# Nanobody variants against an actinomycete carrier domain

The target was a carrier domain-containing protein from Actinomycetes, possibly one domain of a larger chain. Its site was a mostly helical surface, bordered by loops, where charged side chains lay among hydrophobic ones.

Target sequence: MTSSVHSQDVREFVLSTLATEMNVPIDRDSLTDDSPIGTSGIDLESLSLVELTLRLERQFEVKIPDSDIEAIGAMTLGQLVDDIVRRRAAA

Starting nanobody (VHH), 121 residues: EVQLVESGGGVVQPGGSLRLSCAASGFTVSGSILYWYRQAAGIERELIASIFSSGAQYYVDSVKGRFTISRDNSENTMYLQMNSLRAEDTGLYYCAAFTYDDDSNQYYKYWGQGTLVTVSS

The predicted pose of the binder on its target:
């Protein structure tokens, strides 16, 4: 049922990275799995998105090819979390 | 008020062991991401180990198999067990936590003051 990487761990890592490395304030009540990563939500610019994906690769030992970064930018927080879990399970 | 206080640093010979402690107050360690960082002279501070709220542990390659992060929820304390120490492990060791701050209604990363570990013969 749960992969070798727990969804909660990925979510916590993304939130901590956004809050501490990217100056995105993380309010417990307003940031949810439905929050878009892109312009209408968290609003990560391209360079920040690259940095987020590099940190995810290191932390969870997953591969995120450069060709996937645009698609990741179109995800919600919940979709990103699920994507990392799936990548780790396939590795 | 959130506080993290490291202890247990000292001088140890190569091959030796040391256990660092990080006592937390103002939040519960069970609901937080907890970290150990180290900073050697002339190098940027680096993350070496983390433990997530689930209990999952992560390590950088240079310490894998030698260091173990753990927490004791009943004592609200985190630990770093360091075995097979090498001269390159010398540095200032910081604990950190990513946790919720009730006053601001936001999550923040909080840092301890650091404890010095010196590995020398």
């Amino acid at each position: 049922m749960t992969s070798s990487v727990h969804s909660q761990d990925v979510r916590e890592f993304v939130l901590s990275t956004l809050a501490t490395e990217m100056n995105v304030p993380i309010d417990r009540d307003s940031l949810t799995d439905d929050s878009p990563i892109g312009t209408s939500g968290i609003d990560l610019e391209s360079l920040s998105l690259v940095e987020l994906t590099l940190r995810l690769e290191r932390q969870f030992e997953v591969k995120i090819p450069d060709s996937d970064i645009e698609a990741i930018g179109a995800m919600t927080l919940g979709q990103l979390v699920d994507d990392i879990v799936r990548r780790r399970a396939a590795a | 008020e959130v506080q993290l206080v490291e202890s247990g640093g000292g001088v140890v010979q190569p091959g030796g062991s040391l256990r660092l402690s990080c006592a937390a107050s103002g939040f519960t360690v069970s609901g937080s991401i907890l970290y150990w960082y180290r900073q050697a002279a002339g190098i940027e501070r680096e993350l070496i180990a983390s433990i997530f709220s689930s209990g999952a542990q992560y390590y950088v390659d240079s310490v894998k198999g030698r260091f173990t992060i753990s927490r004791d929820n009943s004592e609200n304390t985190m630990y770093l067990q360091m075995n097979s120490l090498r001269a390159e492990d010398t540095g200032l060791y910081y604990c950190a936590a990513f946790t919720y701050d009730d006053d601001s209604n936001q999550y923040y990363k909080y840092w301890g003051q650091g404890t010095l570990v010196t590995v020398s013969s």

All structures were modelled, and every statement about binding is a prediction from those models, not a measurement. Numbering runs sequentially along each chain and follows no antibody scheme.

In the starting model, the binder's CDR2 lay against target Asp9, Glu12, Phe13, Gln59 and Phe60, with CDR1 also reaching Glu12. CDR3 covered target residues between Leu15 and Arg28. Each mutant was made from the best design so far and compared with it.

## 1. Position 58 in CDR2

With arginine in place of Tyr58, the interface was predicted to become far weaker. The tyrosine had rested against target Gln59 and Phe60, and the mutant could not be placed reliably on the target. A charged group was probably a poor substitute beside that phenyl ring. The starting design was kept.

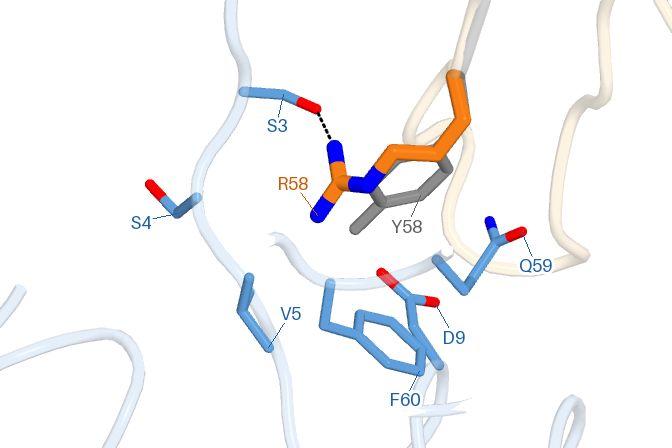
Arginine (new, orange) in place of Tyr58 (old, gray), with target residues including Gln59 and Phe60 in blue. Dashes in these pictures mark polar contacts in a single prediction; some don't hold up in repeat predictions, and the text doesn't count them.

## 2. Positions 106 and 107 in CDR3

The mutant with threonine in place of Gln106 and methionine in place of Tyr107 was predicted to bind far less strongly than the start. Gln106 had only grazed target Pro25 and Ile26, whereas Tyr107 lay against target Ile26 and Arg28 and shared a main-chain hydrogen bond with Ile26. No dependable pose emerged. Losing the ring seemed the likelier cause, but neither replacement was tested alone.

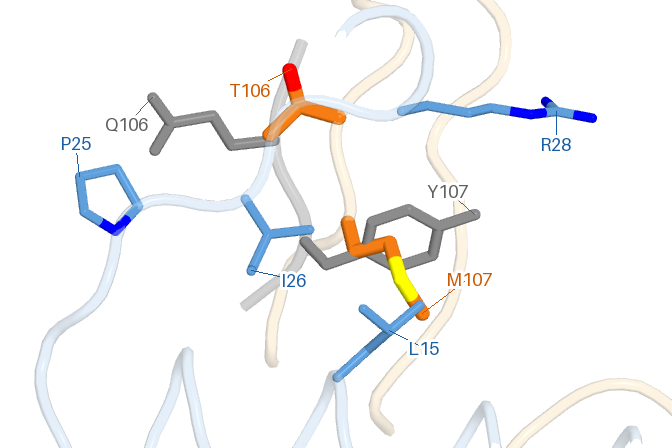
Threonine in place of Gln106 and methionine in place of Tyr107, with target Pro25, Ile26 and Arg28.

## 3. Positions 58 and 100 in CDR2 and CDR3

Alanine in place of Tyr58, with methionine in place of Tyr100, was classed as strongly affinity-reducing in the prediction. Tyr58 had met target Gln59 and Phe60, and Tyr100 had leaned on target Arg28. With both rings gone the binding mode was uncertain, and either loss could have been responsible.

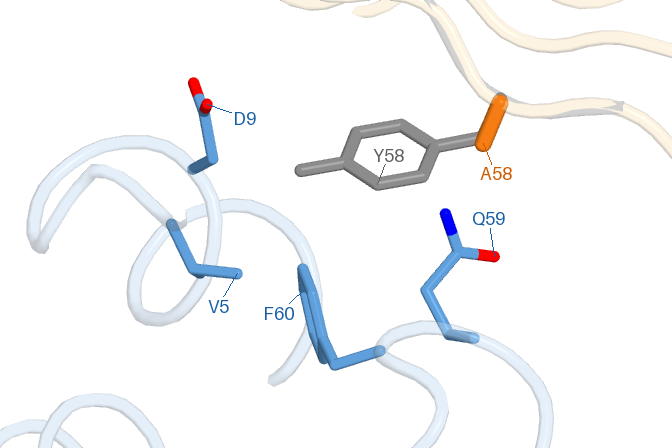
Alanine in place of Tyr58, overlaid on the earlier pose, with target Gln59 and Phe60.

## 4. Positions 33 and 50 in CDR1 and CDR2

With leucine in place of Ile33 and aspartate in place of Ser50, predicted affinity stood far below that of the start. Ile33 had sat against target Glu12, while Ser50 just reached target Gln59. The mutant found no convincing pose. Altered branching or extra negative charge near an acidic surface might have been the cause.

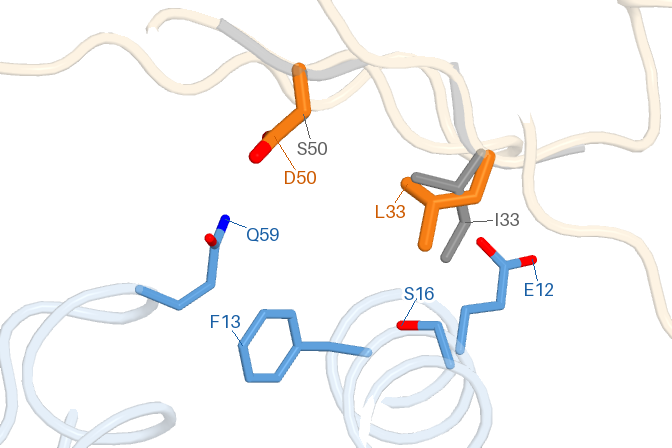
Leucine in place of Ile33 and aspartate in place of Ser50, overlaid on the earlier pose, with target Glu12 and Gln59.

## 5. Position 109 in CDR3

With leucine in place of Lys109, the modelled interface became much weaker. The lysine had lain along target Thr20, and the mutant had no well-defined orientation. Since the next target residue was Glu21, losing the positive charge may have mattered.

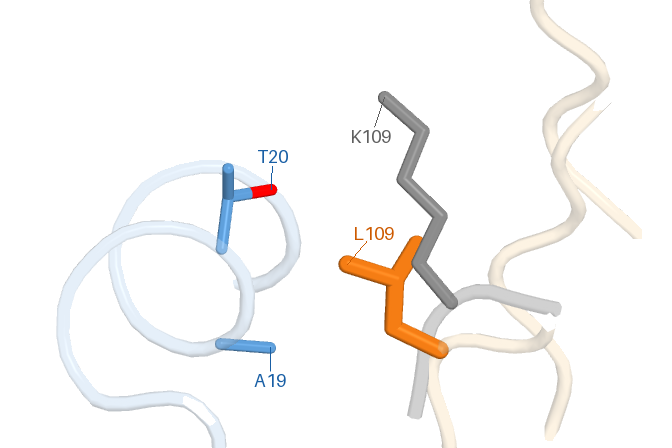
Leucine in place of Lys109, with target Ala19 and Thr20.

## 6. Position 98 in CDR3

The mutant carrying arginine in place of Phe98 was expected to bind far less strongly than the start. The ring had covered target Leu15, Ser16, Ala19 and Thr20, and no trustworthy complex was obtained with arginine. That uncharged stretch of helix probably offered little compensation for burying a charge.

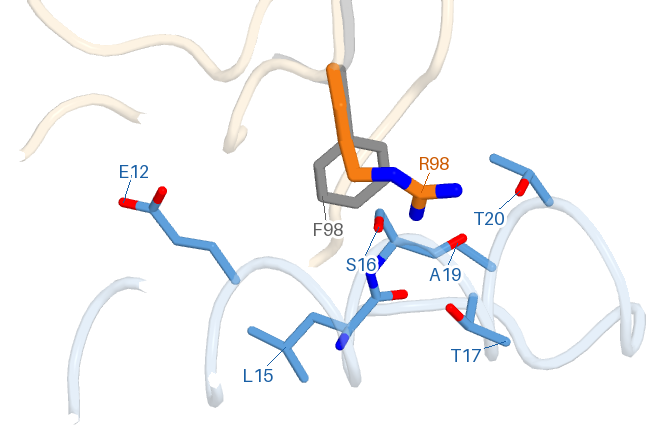
Arginine in place of Phe98, overlaid on the earlier pose, with target Leu15, Ser16, Ala19 and Thr20.

## 7. Position 53 in CDR2

Arginine in place of Ser53 was predicted to be strongly affinity-reducing. The serine had hydrogen-bonded to target Gln8 and Glu12, with its backbone also bonding to Glu12. The mutant's placement was unresolved, perhaps because so long a side chain had no room against the helix.

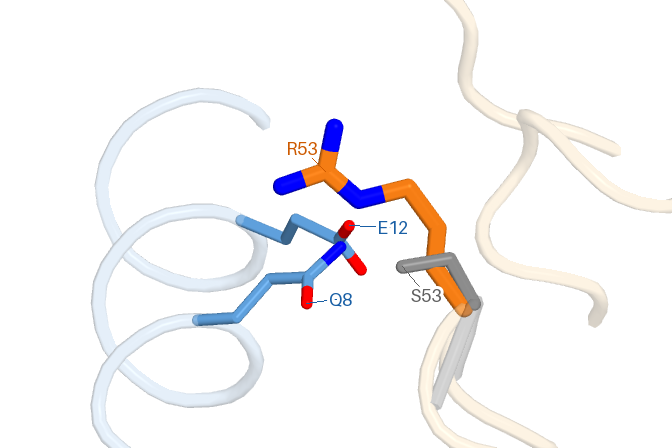
Arginine in place of Ser53, overlaid on the earlier pose, with target Gln8 and Glu12.

## 8. Position 53 in CDR2

With proline in place of Ser53, predicted affinity stood above that of the start. Proline gave up the serine's hydrogen bonds and only brushed target Asp9, but the binder shifted. Its Tyr35 and Ser50 gained hydrogen bonds to target Gln59, and its Ile33 reached target Phe13. Meanwhile binder Phe52 left target Glu12, and binder Phe98 left target Leu15 and Ala19.

Proline restricts the backbone, so the benefit may have come from a loop shape that seated other residues better. This mutant became the best design so far.

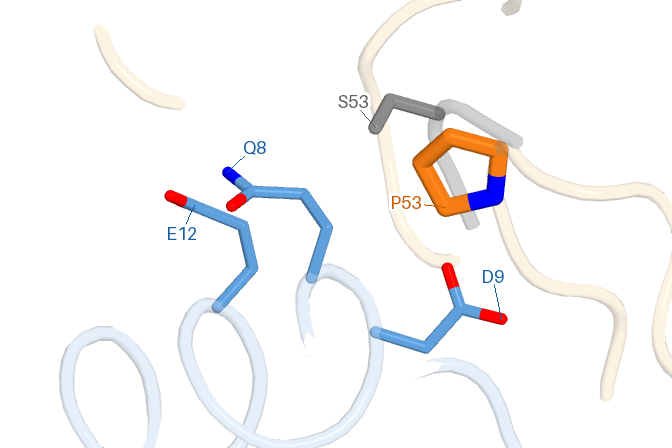
Proline in place of Ser53, with target Gln8, Asp9 and Glu12.

## 9. Position 54 in CDR2

With arginine in place of Ser54, the interface was predicted to become far weaker. The serine had touched target His6 and hydrogen-bonded to target Asp9. Arginine could in principle pair with that aspartate, yet no reliable pose resulted, suggesting that the spot suited a small hydrogen-bond donor. Serine stayed.

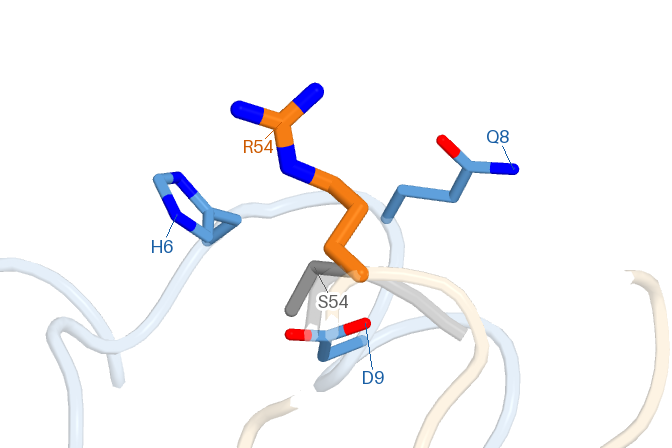
Arginine in place of Ser54, with target His6, Gln8 and Asp9.

## 10. Position 33 in CDR1

The mutant with aspartate in place of Ile33 was computed to bind much less strongly than the best design so far. Isoleucine had nestled against target Glu12 and Phe13, and the mutant could not be positioned with confidence. A carboxylate there would probably repel the glutamate and sit poorly against the ring.

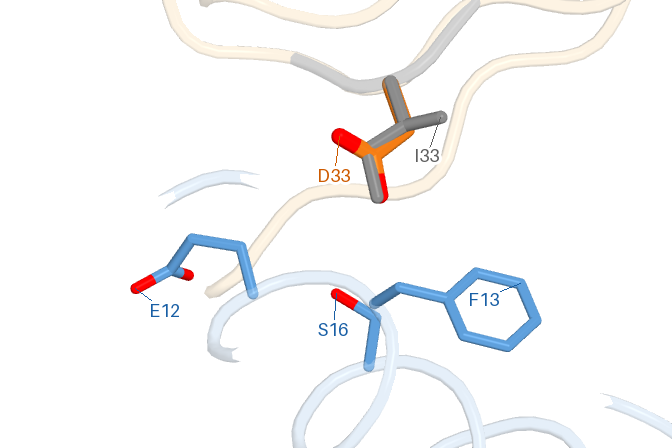
Aspartate in place of Ile33, overlaid on the earlier pose, with target Glu12 and Phe13.

## 11. Position 98 in CDR3

Valine in place of Phe98 was classed as strongly affinity-enhancing in the prediction. The phenylalanine had by now rested on target Phe13, Ser16 and Glu21, whereas valine only skimmed target Ser16 and Thr20. Binder Tyr58 gained a hydrogen bond to target Asp9, as did binder Tyr107 to target Glu12. Binder Ile33, Tyr35 and Ser54 lost their respective interactions with target Phe13, Gln59 and His6.

A smaller nonpolar side chain may have let the surrounding loops settle, although the contacts alone did not explain so large a gain. Valine was carried forward with Pro53.

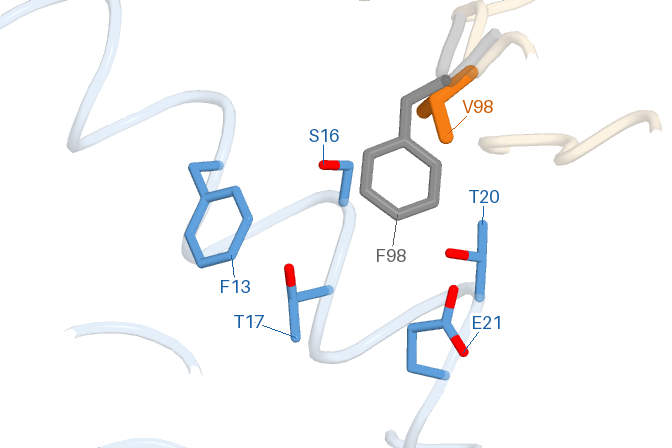
Valine in place of Phe98, with target Phe13, Ser16, Thr20 and Glu21.

## 12. Position 58 in CDR2

With methionine in place of Tyr58, predicted affinity stood about level with that of the best design so far. Methionine kept contact with target Phe60 and reached target Arg88, but the hydrogen bond to target Asp9 was lost, and binder Phe52 parted from target Phe13. Nonpolar bulk apparently sufficed without a ring. The replacement was not kept.

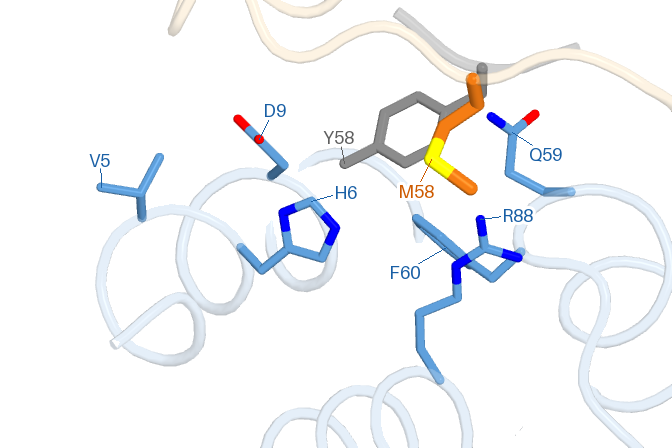
Methionine in place of Tyr58, with target Asp9, Phe60 and Arg88.

## 13. Position 52 in CDR2

With tyrosine in place of Phe52, the modelled interface became neither appreciably stronger nor weaker. The ring still met target Asp9, Phe13 and Gln59 but no longer Phe60, while binder Tyr58 added packing against target Asp9. The hydroxyl brought no evident advantage, and phenylalanine stayed.

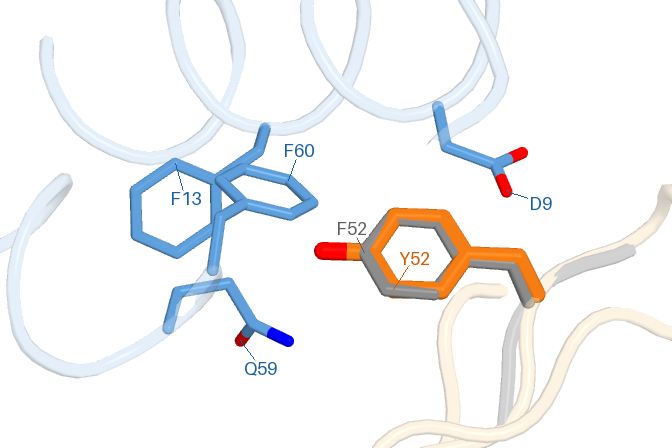
Tyrosine in place of Phe52, with target Asp9, Phe13, Gln59 and Phe60.

## 14. Position 35 in CDR1

The mutant with phenylalanine in place of Tyr35 was predicted to bind about as strongly as the best design so far. Tyrosine had made glancing contact with target Phe13 and Gln59, and phenylalanine sat more fully against Phe13. The hydroxyl seemed dispensable in this pose, but the replacement was not adopted.

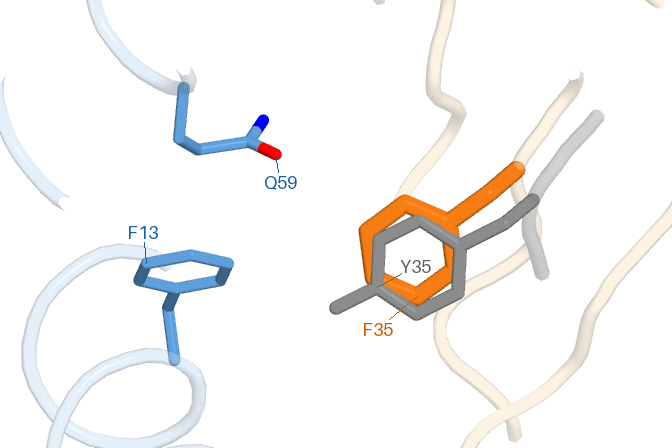
Phenylalanine in place of Tyr35, with target Phe13 and Gln59.

## 15. Positions 58 and 105 in CDR2 and CDR3

Isoleucine in place of Tyr58, together with lysine in place of Asn105, was predicted to be affinity-enhancing. Isoleucine gave up the hydrogen bond to target Asp9 but kept target Phe60 and added Val5 and Arg88. Where the asparagine had scarcely reached target Ile26 and Asp29, lysine formed a salt bridge with Asp29. Binder Phe52, Tyr107 and Lys109 lost packing against target Phe13, Ile26 and Glu21, respectively.

The hydrophobic fit, the new charge pair or both could have supplied the gain. Both replacements were carried forward.

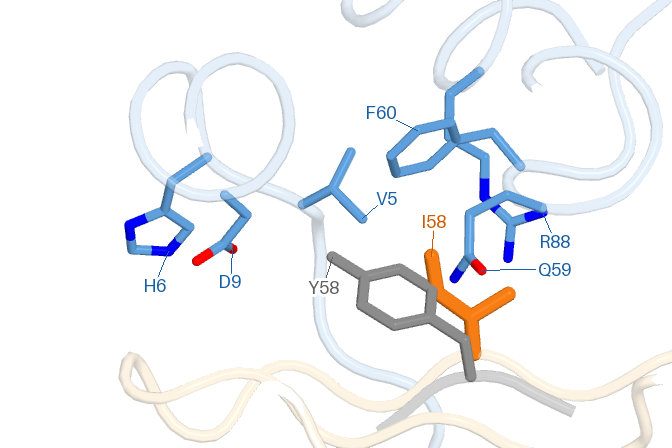
Isoleucine in place of Tyr58, with target Val5, Phe60 and Arg88.

## 16. Position 58 in CDR2

With leucine in place of Ile58, computed affinity stood roughly level with that of the best design so far. Leucine held on to target Val5 and Phe60 but not Arg88, and binder Tyr107 regained target Ile26. The patch seemed indifferent to where the side chain branched, and isoleucine stayed.

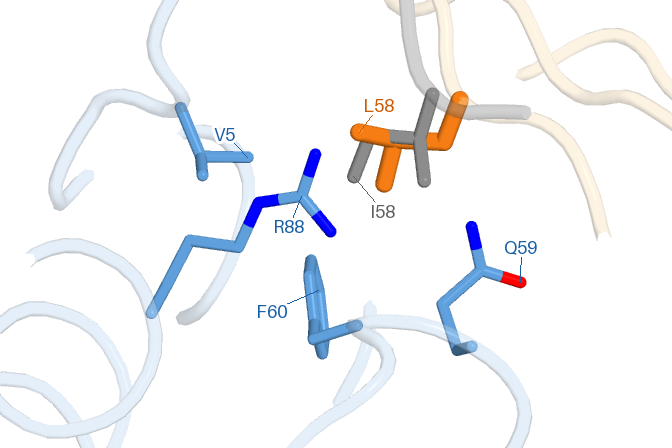
Leucine in place of Ile58, with target Val5, Phe60 and Arg88.

## 17. Position 33 in CDR1

With alanine in place of Ile33, the predicted strength of the interface was essentially unchanged. In this background isoleucine lay against target Glu12 and Phe13, while alanine made no persistent contact. That packing apparently contributed little, which suggested that aspartate had failed here through its charge more than its size. Isoleucine was retained.

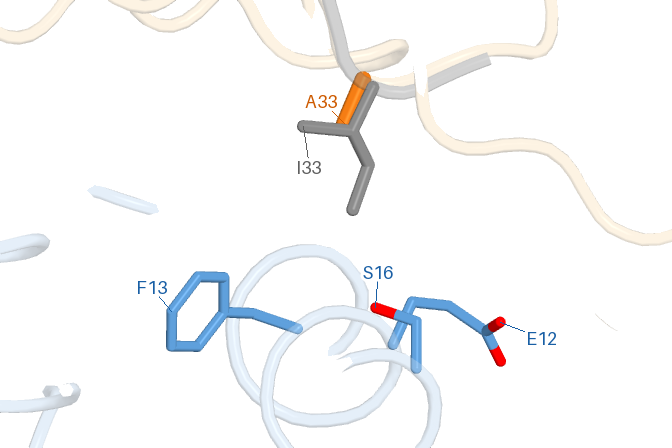
Alanine in place of Ile33, with target Glu12, Phe13 and Ser16.

## 18. Position 100 in CDR3

The mutant with phenylalanine in place of Tyr100 was expected to bind about as strongly as the best design so far. Either ring lay against target Arg28, and binder Tyr107 recovered its contact with target Ile26. The hydroxyl appeared unnecessary, but with no gain the tyrosine stayed.

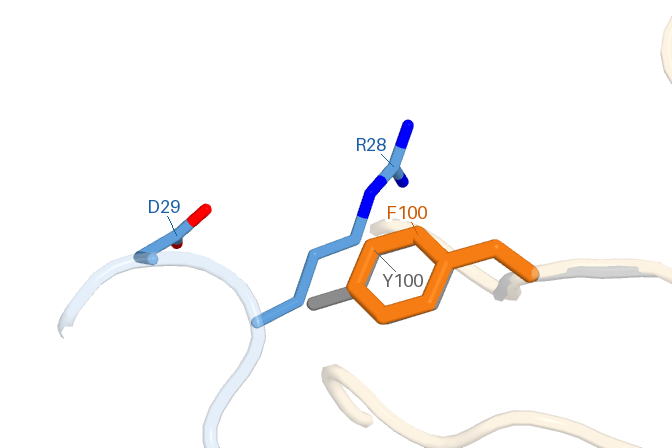
Phenylalanine in place of Tyr100, with target Arg28 and Asp29.

## 19. Positions 52 and 108 in CDR2 and CDR3

Glycine in place of Phe52, with asparagine in place of Tyr108, was predicted to be strongly affinity-reducing. Phe52 had pressed against target Asp9 and Phe60, whereas Tyr108 hardly met target Thr20. The mutant had no credible pose and was set aside. Glycine may have left a cavity and loosened CDR2, although its effect could not be separated from the asparagine's.

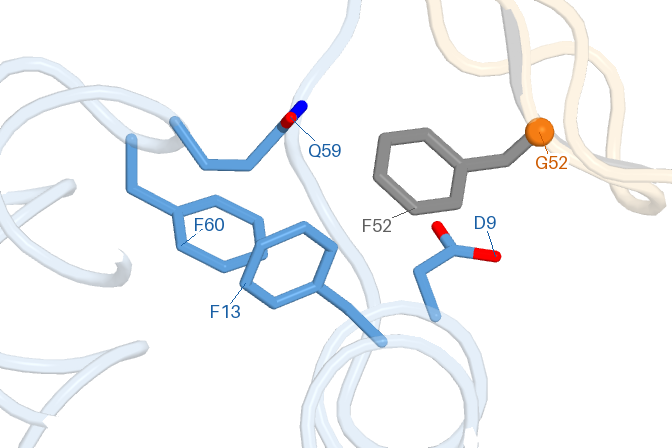
Glycine in place of Phe52, overlaid on the earlier pose, with target Asp9 and Phe60.

## What this target wants from a binder

The best design overall was mutant 15, which differed from the start by Pro53, Ile58, Val98 and Lys105. Its interface was modelled with confidence, and it was predicted to bind far more strongly than the start.

Final sequence: EVQLVESGGGVVQPGGSLRLSCAASGFTVSGSILYWYRQAAGIERELIASIFPSGAQIYVDSVKGRFTISRDNSENTMYLQMNSLRAEDTGLYYCAAVTYDDDSKQYYKYWGQGTLVTVSS

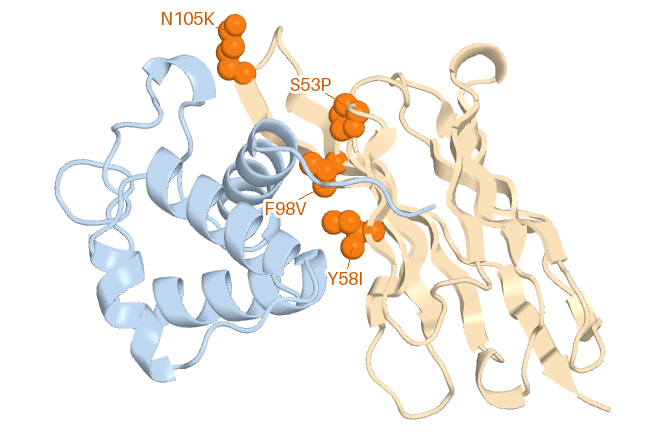
The final complex, with the target pale blue, the binder pale orange and side chains that differ from the start as orange spheres.

In CDR2, the predictions favored an aromatic ring at 52 and a sizeable hydrophobic side chain at 58, around target Phe60. They also favored proline at 53, while the serines retained at 50 and 54 hydrogen-bonded to target Gln59 and Asp9, respectively.

In CDR3, they favored compact, nonpolar valine at 98 and accepted either ring tried at 100 against target Arg28. Binder Tyr107 spread across target Glu12, Leu15, Ser16, Ala19 and Arg28 and hydrogen-bonded to Glu12. The preferred design also paired its Lys105 and Lys109 with target Asp29 and Glu21.

Positive charge was not generally favored, despite the site's many acidic residues. The predictions argued against arginine at binder positions 53, 54, 58 and 98, as well as aspartate at 33 and leucine at 109. They favored small or hydrophobic side chains where the surfaces met closely, and lysines where a target carboxylate was within reach.